# Side-chain replacements in an antibody Fv directed at the nscA carrier domain

A protein surface that mixes acidic and hydrophobic side chains poses a double problem: a binder has to cover the nonpolar groups without stranding a carboxylate away from water or a hydrogen-bonding partner. The site studied here, formed by helices and loops on the carrier domain of the non-reducing polyketide synthase nscA from Arthroderma otae, was such a surface. All structures and binding outcomes below were computed, and none was measured.

Target sequence: DPMDNMVSQCLRLMARETGLEVEALTGDASFVQLGVDSLMSLVLSEKFRAELGVEIKSSLFLECPTIGEMTAWIEEYC

Starting antibody Fv: VH: EVQLQESGPSLVKPSQTLSLTCSVTGDSITRGSRSWIRKFPGNKLEYMGYINFNGNTYYHPSLKSRISITRDTSKNQYYLQLNSVTTEDTATYYCARSYGAYWGQGTSVTVSS VL: DIVLTQSPATLSVTPGDSVSLSCRASQSVLFLLHWYQQKSHESPRLLIKYKSTLESGIPSRFSGSGSGTDFTLSINSVETEDFGMYFCQQLWGEPITFGGGTKLEIK

Binder residues are marked HC (heavy chain) or LC (light chain), and unmarked residues belong to the target. Numbering runs sequentially along each chain and follows no antibody scheme. Each trial was built on, and compared with, the best design so far.

Trial 1. The replacements were HC Phe53Asn/HC Ser98Asn/LC Trp92Tyr. HC Phe53 had rested on Met6, Val54 and Cys78, HC Ser98 had hydrogen-bonded to the Glu75 backbone, and LC Trp92 had covered Ser8, Leu11, Arg12 and Val22. With these applied, predicted binding weakened greatly. No reliable complex emerged. Lost aromatic surface was a plausible cause, although no single replacement could be blamed.

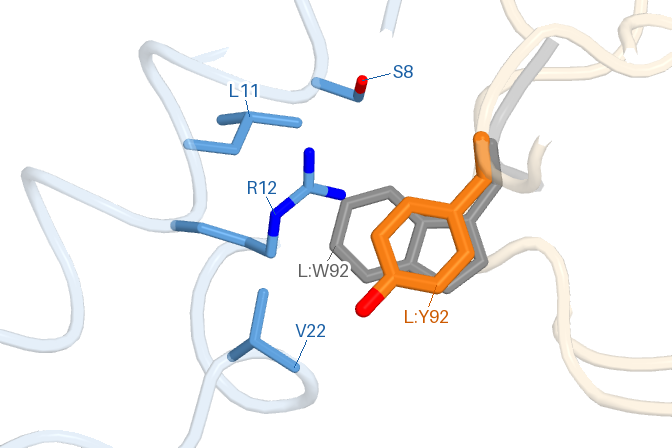
LC Trp92Tyr beside target Ser8, Leu11, Arg12 and Val22, with the old side chain in gray, the new one in orange and target residues in blue. Throughout, dashed lines are the polar contacts of just the one model drawn; the text goes by what most predictions agree on, which may be fewer bonds.

Trial 2. LC Ile96Ser replaced a side chain that only grazed Asn5. Modelled engagement of the target waned sharply. The serine made no consistent contact, and HC Gly32, HC Tyr58 and HC Ser98 lost interactions with Tyr77, Pro2 and Glu75, respectively. The isoleucine may therefore have supported the neighbouring loops through its hydrophobic bulk.

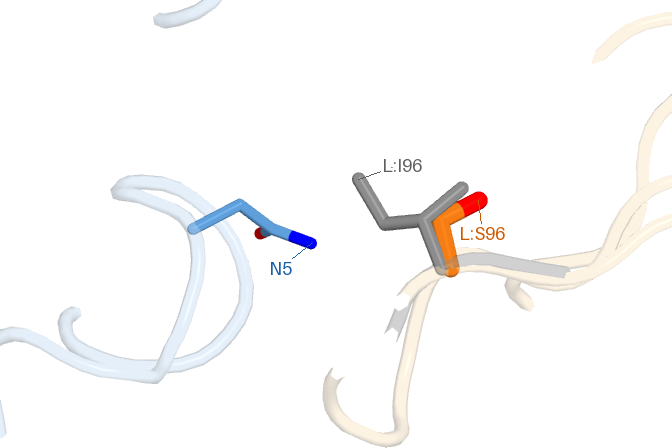
LC Ile96Ser beside target Asn5.

Trial 3. In HC Ser33Lys/LC Tyr50Ile, the serine had lain at the edge of Cys78, while the tyrosine had packed against Thr71 and hydrogen-bonded to its backbone and to Glu75. The prediction was much poorer binding. The variant could not be placed with confidence. Isoleucine could not supply the tyrosine's hydrogen bonds, though the long lysine may also have interfered.

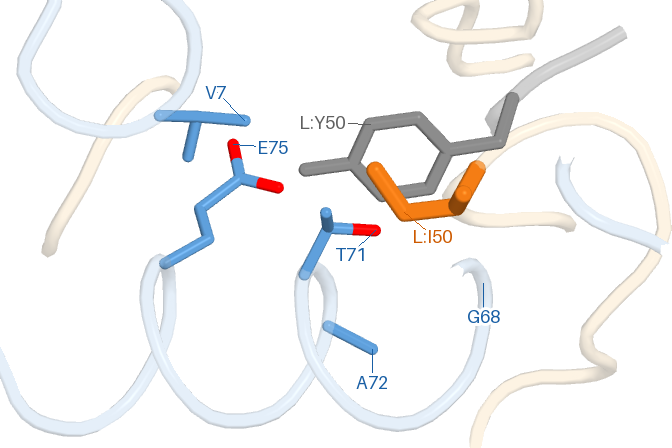
LC Tyr50Ile beside target Val7, Gly68, Thr71, Ala72 and Glu75.

Trial 4. HC Ser33Tyr/HC Phe53Asn/LC Trp92Tyr altered the serine near Cys78 and the aromatic residues over Val54 and Leu11. When these were applied, computed binding fell steeply. The binding geometry was uncertain. The two aromatic replacements shared with trial 1 came under suspicion, since HC Ser98 was intact this time.

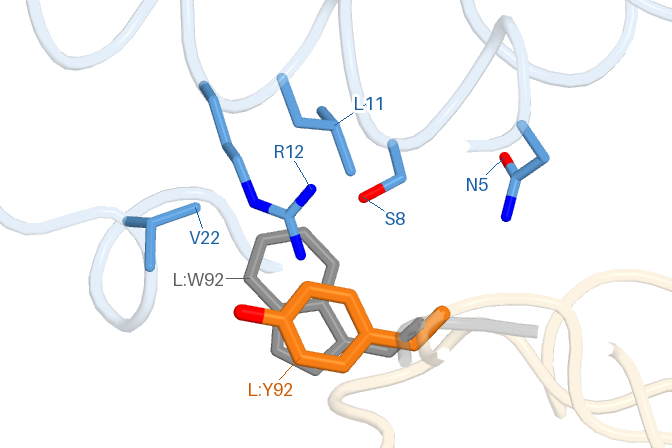
LC Trp92Tyr beside target Asn5, Ser8, Leu11, Arg12 and Val22.

Trial 5. The next replacements were LC Phe31Ser/LC Leu91Glu. The phenylalanine had spanned Leu11, Thr26, Gly27, Ile67 and Thr71, and the leucine's backbone had hydrogen-bonded to Asn5 and Ser8. Predicted engagement dropped severely. No dependable structure was obtained. Uncovering a largely nonpolar patch and bringing a carboxylate to an acidic target could each have been costly.

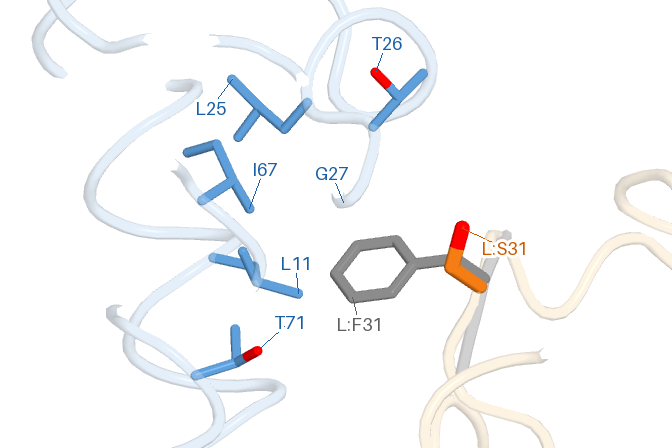
LC Phe31Ser, with the variant laid onto the earlier design's pose, beside target Leu11, Leu25, Thr26, Gly27, Ile67 and Thr71.

Trial 6. HC Phe53Asn/HC Ala101Tyr/LC Trp92Tyr combined the aromatic replacements over Val54 and Leu11 with one at an alanine that brushed Glu75. The forecast was a large reduction in binding. Again the complex was ill defined. The same pair had now fared badly with three different partners, suggesting that at least one of the original rings mattered.

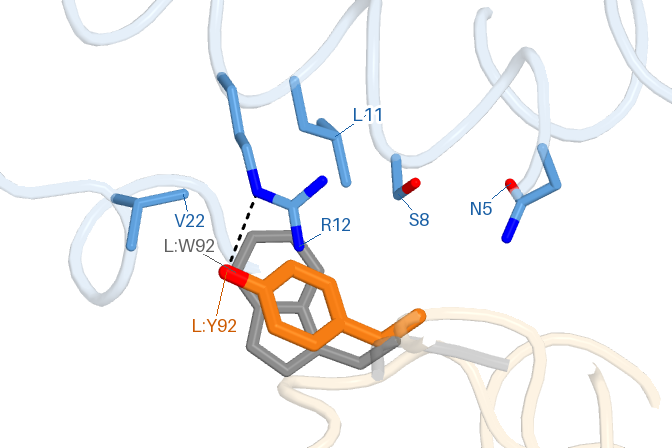
LC Trp92Tyr beside target Asn5, Ser8, Leu11, Arg12 and Val22.

Trial 7. HC Arg97Pro replaced an arginine that formed a salt bridge with Glu76 and a hydrogen bond to its backbone. With proline there, modelled binding weakened greatly. Proline made no lasting contact, and HC Ser98 let go of Glu75. Both the missing charge and proline's restriction of the loop backbone probably contributed.

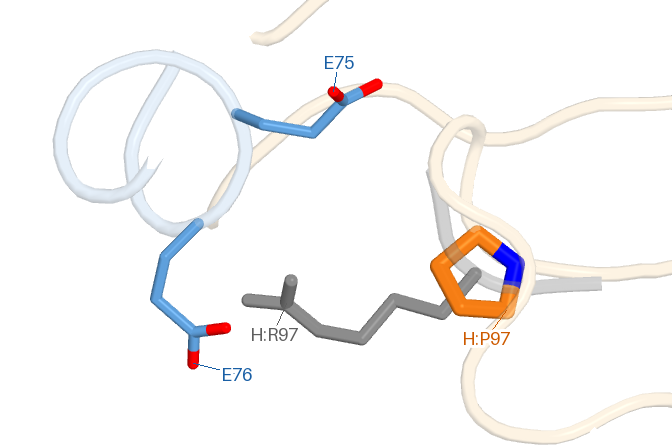
HC Arg97Pro beside target Glu75 and Glu76.

Trial 8. In HC Asn56Lys/HC Ser98Asn/HC Tyr99His, the asparagine had no regular partner, the serine had held Glu75, and the tyrosine had packed on Asn5 and Glu75 while hydrogen-bonding to the Met6 backbone. Computed engagement waned. The lysine found no partner, HC Asn98 retained the bond to Glu75, and the histidine only skimmed Asn5 and Glu75. HC Gly32 also lost its bond to Tyr77. The smaller ring was a likely, though unisolated, cause.

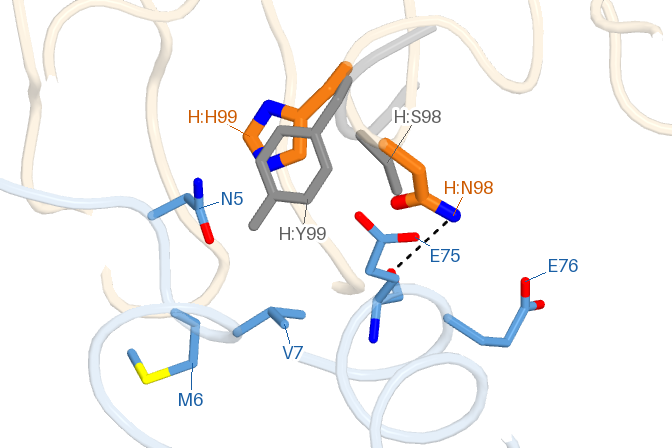
HC Tyr99His and HC Ser98Asn beside target Asn5, Met6, Val7, Glu75 and Glu76.

Trial 9. HC Ser98Asn/LC Leu91His changed the serine on Glu75 and the leucine whose backbone bound Asn5 and Ser8. The prediction was far weaker binding. Both positions kept their hydrogen bonds and the histidine packed on Asn5, but HC Tyr99 no longer did, and HC Arg97 lost its salt bridge while gaining a bond to the Glu75 backbone. Either replacement might have unsettled that heavy-chain loop.

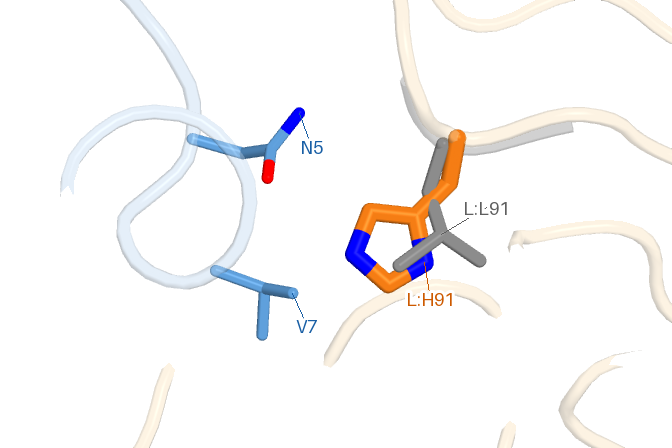
LC Leu91His beside target Asn5 and Val7.

Trial 10. LC Leu91Phe was made alone, at the leucine held through its backbone to Asn5 and Ser8. When it was applied, predicted binding strengthened. The backbone bonds survived and the ring reached Val7. HC Tyr99 gained packing on Val7 and a hydrogen bond to Asn5, although HC Tyr58 left Pro2. The larger nonpolar side chain apparently filled space that leucine had left open. This variant became the best design so far.

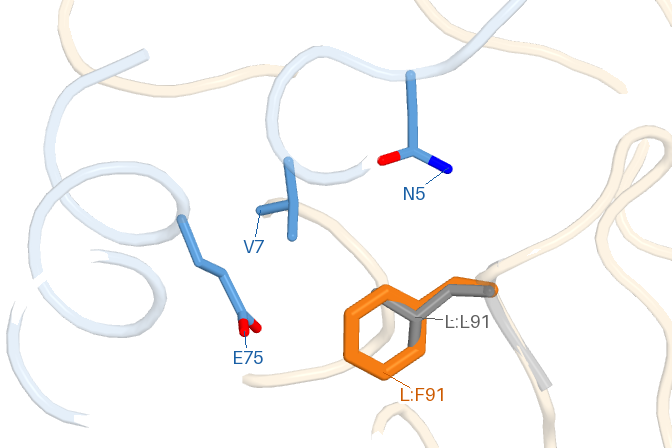
LC Leu91Phe beside target Asn5, Val7 and Glu75.

Trial 11. HC Ser98Arg replaced the small residue that packed on Glu75 and bonded to its backbone. Modelled engagement declined. The arginine formed a salt bridge with Glu75, and HC Arg31 formed one with Glu76, but HC Tyr50 and HC Tyr99 lost packing on Asn5, and the latter also on Val7. The ion pairs seemingly did not repay the disruption caused by a bulky side chain.

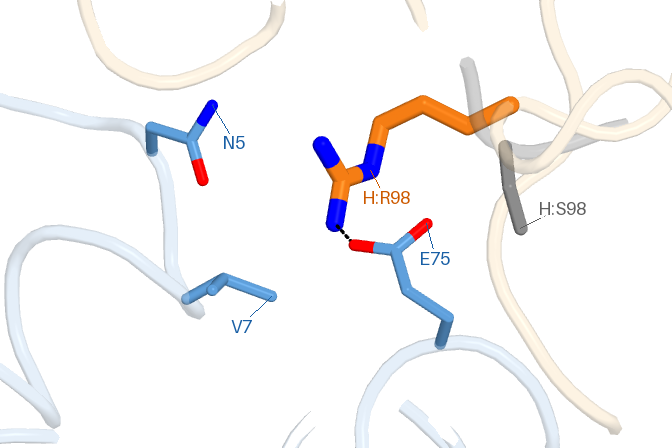
HC Ser98Arg beside target Asn5, Val7 and Glu75.

Trial 12. HC Arg31Ile/HC Tyr58Leu replaced residues then lying against Tyr77 and Met3, respectively. The forecast was enhanced binding. The isoleucine stayed on Tyr77, while the leucine contacted Met3, Asp4 and Asn5. LC His34 gained a hydrogen bond to Glu75, and an unfavourable approach of LC Glu94 to Asp4 disappeared. A closer fit to the target's N-terminal loop may have been responsible. Both replacements were carried forward.

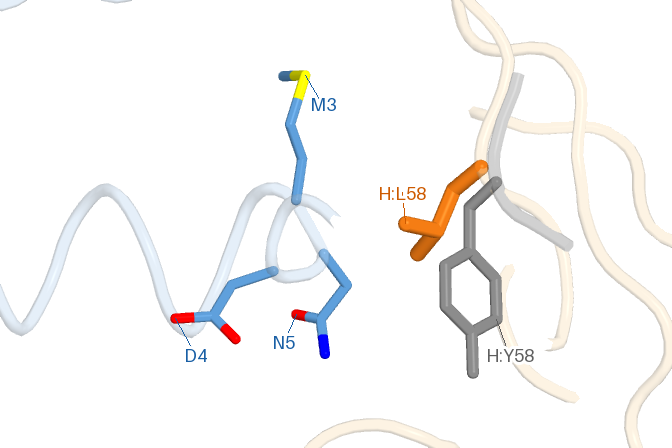
HC Tyr58Leu beside target Met3, Asp4 and Asn5.

Trial 13. HC Leu58Tyr restored the original residue where leucine touched Met3, Asp4 and Asn5. With this applied, computed binding weakened. The tyrosine reached only Met3, and HC Tyr50 lost a hydrogen bond to the Met6 backbone. Leucine thus appeared to fit better in this setting, and was retained.

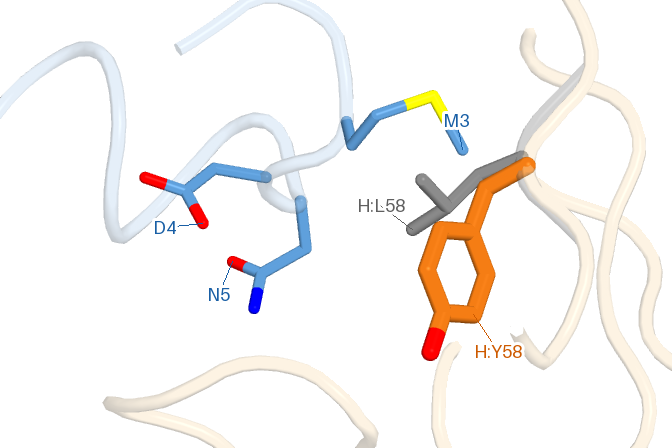
HC Leu58Tyr beside target Met3, Asp4 and Asn5.

Trial 14. HC Ile31Met/HC Ser98Leu/LC Phe91Val altered residues that contacted Tyr77, Glu75 and Val7, respectively. Predicted engagement waned sharply. Methionine still met Tyr77, but the new leucine lost the hold on Glu75, and valine kept its backbone bonds without reaching Val7. HC Leu58 and HC Tyr99 also stopped packing on Asn5. Added bulk at HC 98 and reduced bulk at LC 91 were both plausible causes.

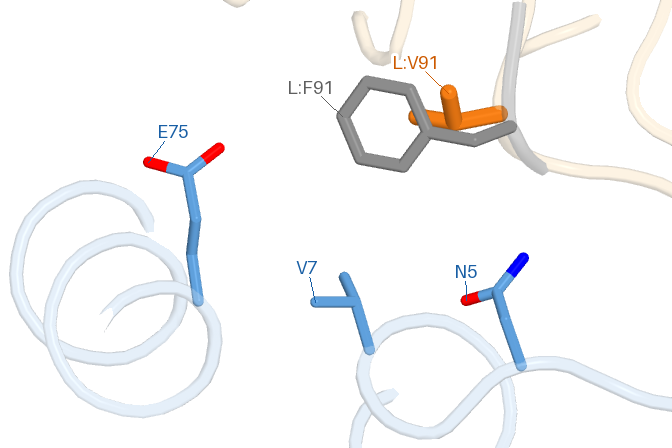
LC Phe91Val beside target Asn5, Val7 and Glu75.

Trial 15. The replacements were HC Phe53Tyr/HC Leu58Tyr/LC Glu94Tyr. The phenylalanine had covered Val54 and Cys78, the leucine had touched Met3, Asp4 and Asn5, and the glutamate had lain against Asp4 while hydrogen-bonding to Asn5. The prediction was improved binding. HC Tyr53 stayed on Cys78 and bonded to the Glu55 backbone, while HC Asn52 and HC Asn54 gained bonds to the Cys78 and Gly53 backbones. HC Tyr58 packed on Asp4 and Asn5, LC Tyr94 packed on Met3 and Asp4, and HC Ser98 released Glu75. The new hydrogen bonds and the removal of an acid beside Asp4 may both have helped. All three replacements were kept, including one that had been unfavourable alone.

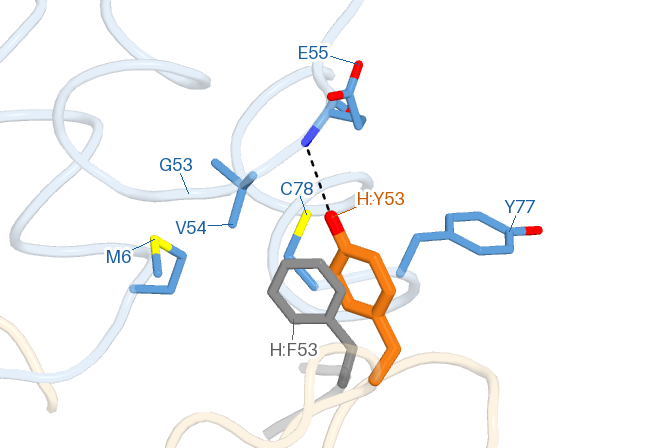
HC Phe53Tyr beside target Met6, Gly53, Val54, Glu55, Tyr77 and Cys78.

Trial 16. LC Phe91Ala replaced the residue that packed on Val7 and bonded through its backbone to Asn5. When it was applied, modelled binding fell steeply. The backbone bond remained, but the Val7 contact vanished, HC Tyr99 lost Asn5, and HC Asn52 lost its bond to Cys78. As in trial 10, the ring seemed both to cover Val7 and to position HC Tyr99.

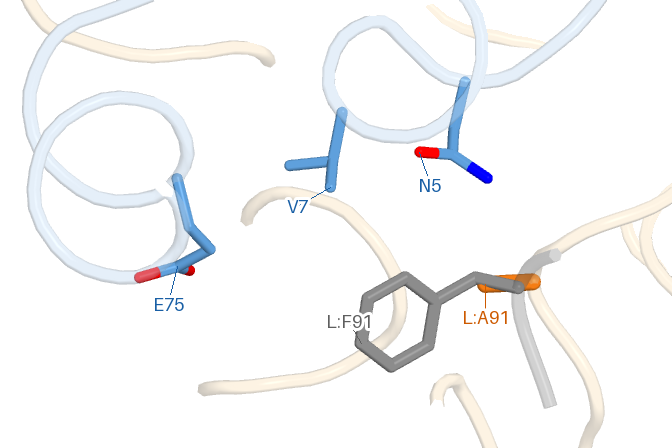
LC Phe91Ala beside target Asn5, Val7 and Glu75.

Trial 17. HC Ile31Arg returned the starting residue to a position packed against Tyr77. Computed engagement persisted about unchanged. The arginine found no stable partner and HC Asn52 lost its bond to Cys78, so these contacts appeared dispensable here. The result also hinted that the gain in trial 12 owed more to HC 58. Isoleucine was retained.

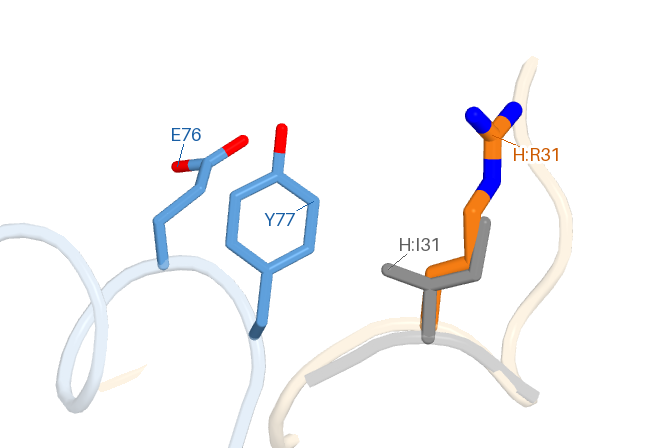
HC Ile31Arg beside target Glu76 and Tyr77.

Trial 18. LC Gly93Arg replaced a glycine that lightly touched Asp4 and Arg12. The forecast was essentially no change in binding. The arginine remained just as peripheral and formed no salt bridge, although the LC Tyr94 backbone gained a hydrogen bond to Asp4. The side chain probably stayed largely in solvent, and the replacement was not adopted.

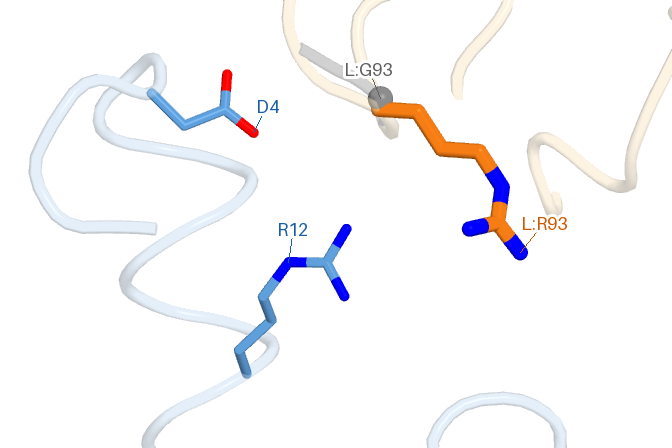
LC Gly93Arg beside target Asp4 and Arg12.

The best design overall was that of trial 15, which had a confidently modelled interface and was predicted to bind far better than the starting Fv. Its net replacements were HC Arg31Ile/HC Phe53Tyr/LC Leu91Phe/LC Glu94Tyr, HC 58 having returned to tyrosine.

Final sequence: VH: EVQLQESGPSLVKPSQTLSLTCSVTGDSITIGSRSWIRKFPGNKLEYMGYINYNGNTYYHPSLKSRISITRDTSKNQYYLQLNSVTTEDTATYYCARSYGAYWGQGTSVTVSS VL: DIVLTQSPATLSVTPGDSVSLSCRASQSVLFLLHWYQQKSHESPRLLIKYKSTLESGIPSRFSGSGSGTDFTLSINSVETEDFGMYFCQQFWGYPITFGGGTKLEIK

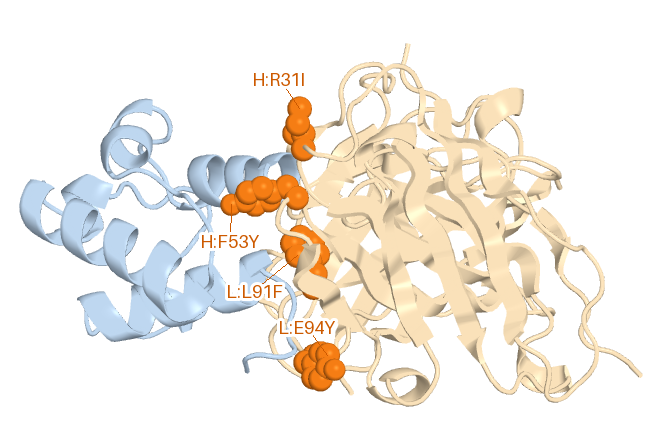
The whole final complex, with the target in pale blue, the binder in pale orange and side chains that differ from the start as orange spheres.

Taken together, the predictions favoured aromatic cover of the target's nonpolar patches. The clearest case was phenylalanine at LC 91, against Val7 and alongside HC Tyr99. LC Trp92 over Leu11 and Val22, LC Phe31 over Ile67 and Thr71, and a ring at HC 53 against Cys78 also appeared worth keeping, although they were changed only in combinations. Around Met3, Asp4 and Asn5, the models favoured uncharged packing from LC Tyr94 and HC 58, where the choice between leucine and tyrosine depended on the other replacements, with the hydrophobic LC Ile96 in support.

The acidic residues were best served by particular partners: HC Arg97 for Glu76, and hydrogen bonds from LC Tyr50 and LC His34 for Glu75. Further arginines brought no predicted benefit. The predictions argued against proline at HC 97, side chains larger than serine at HC 98, small or polar residues at LC 91, serine at LC 96, and shrinking the aromatic residues that carried the interface.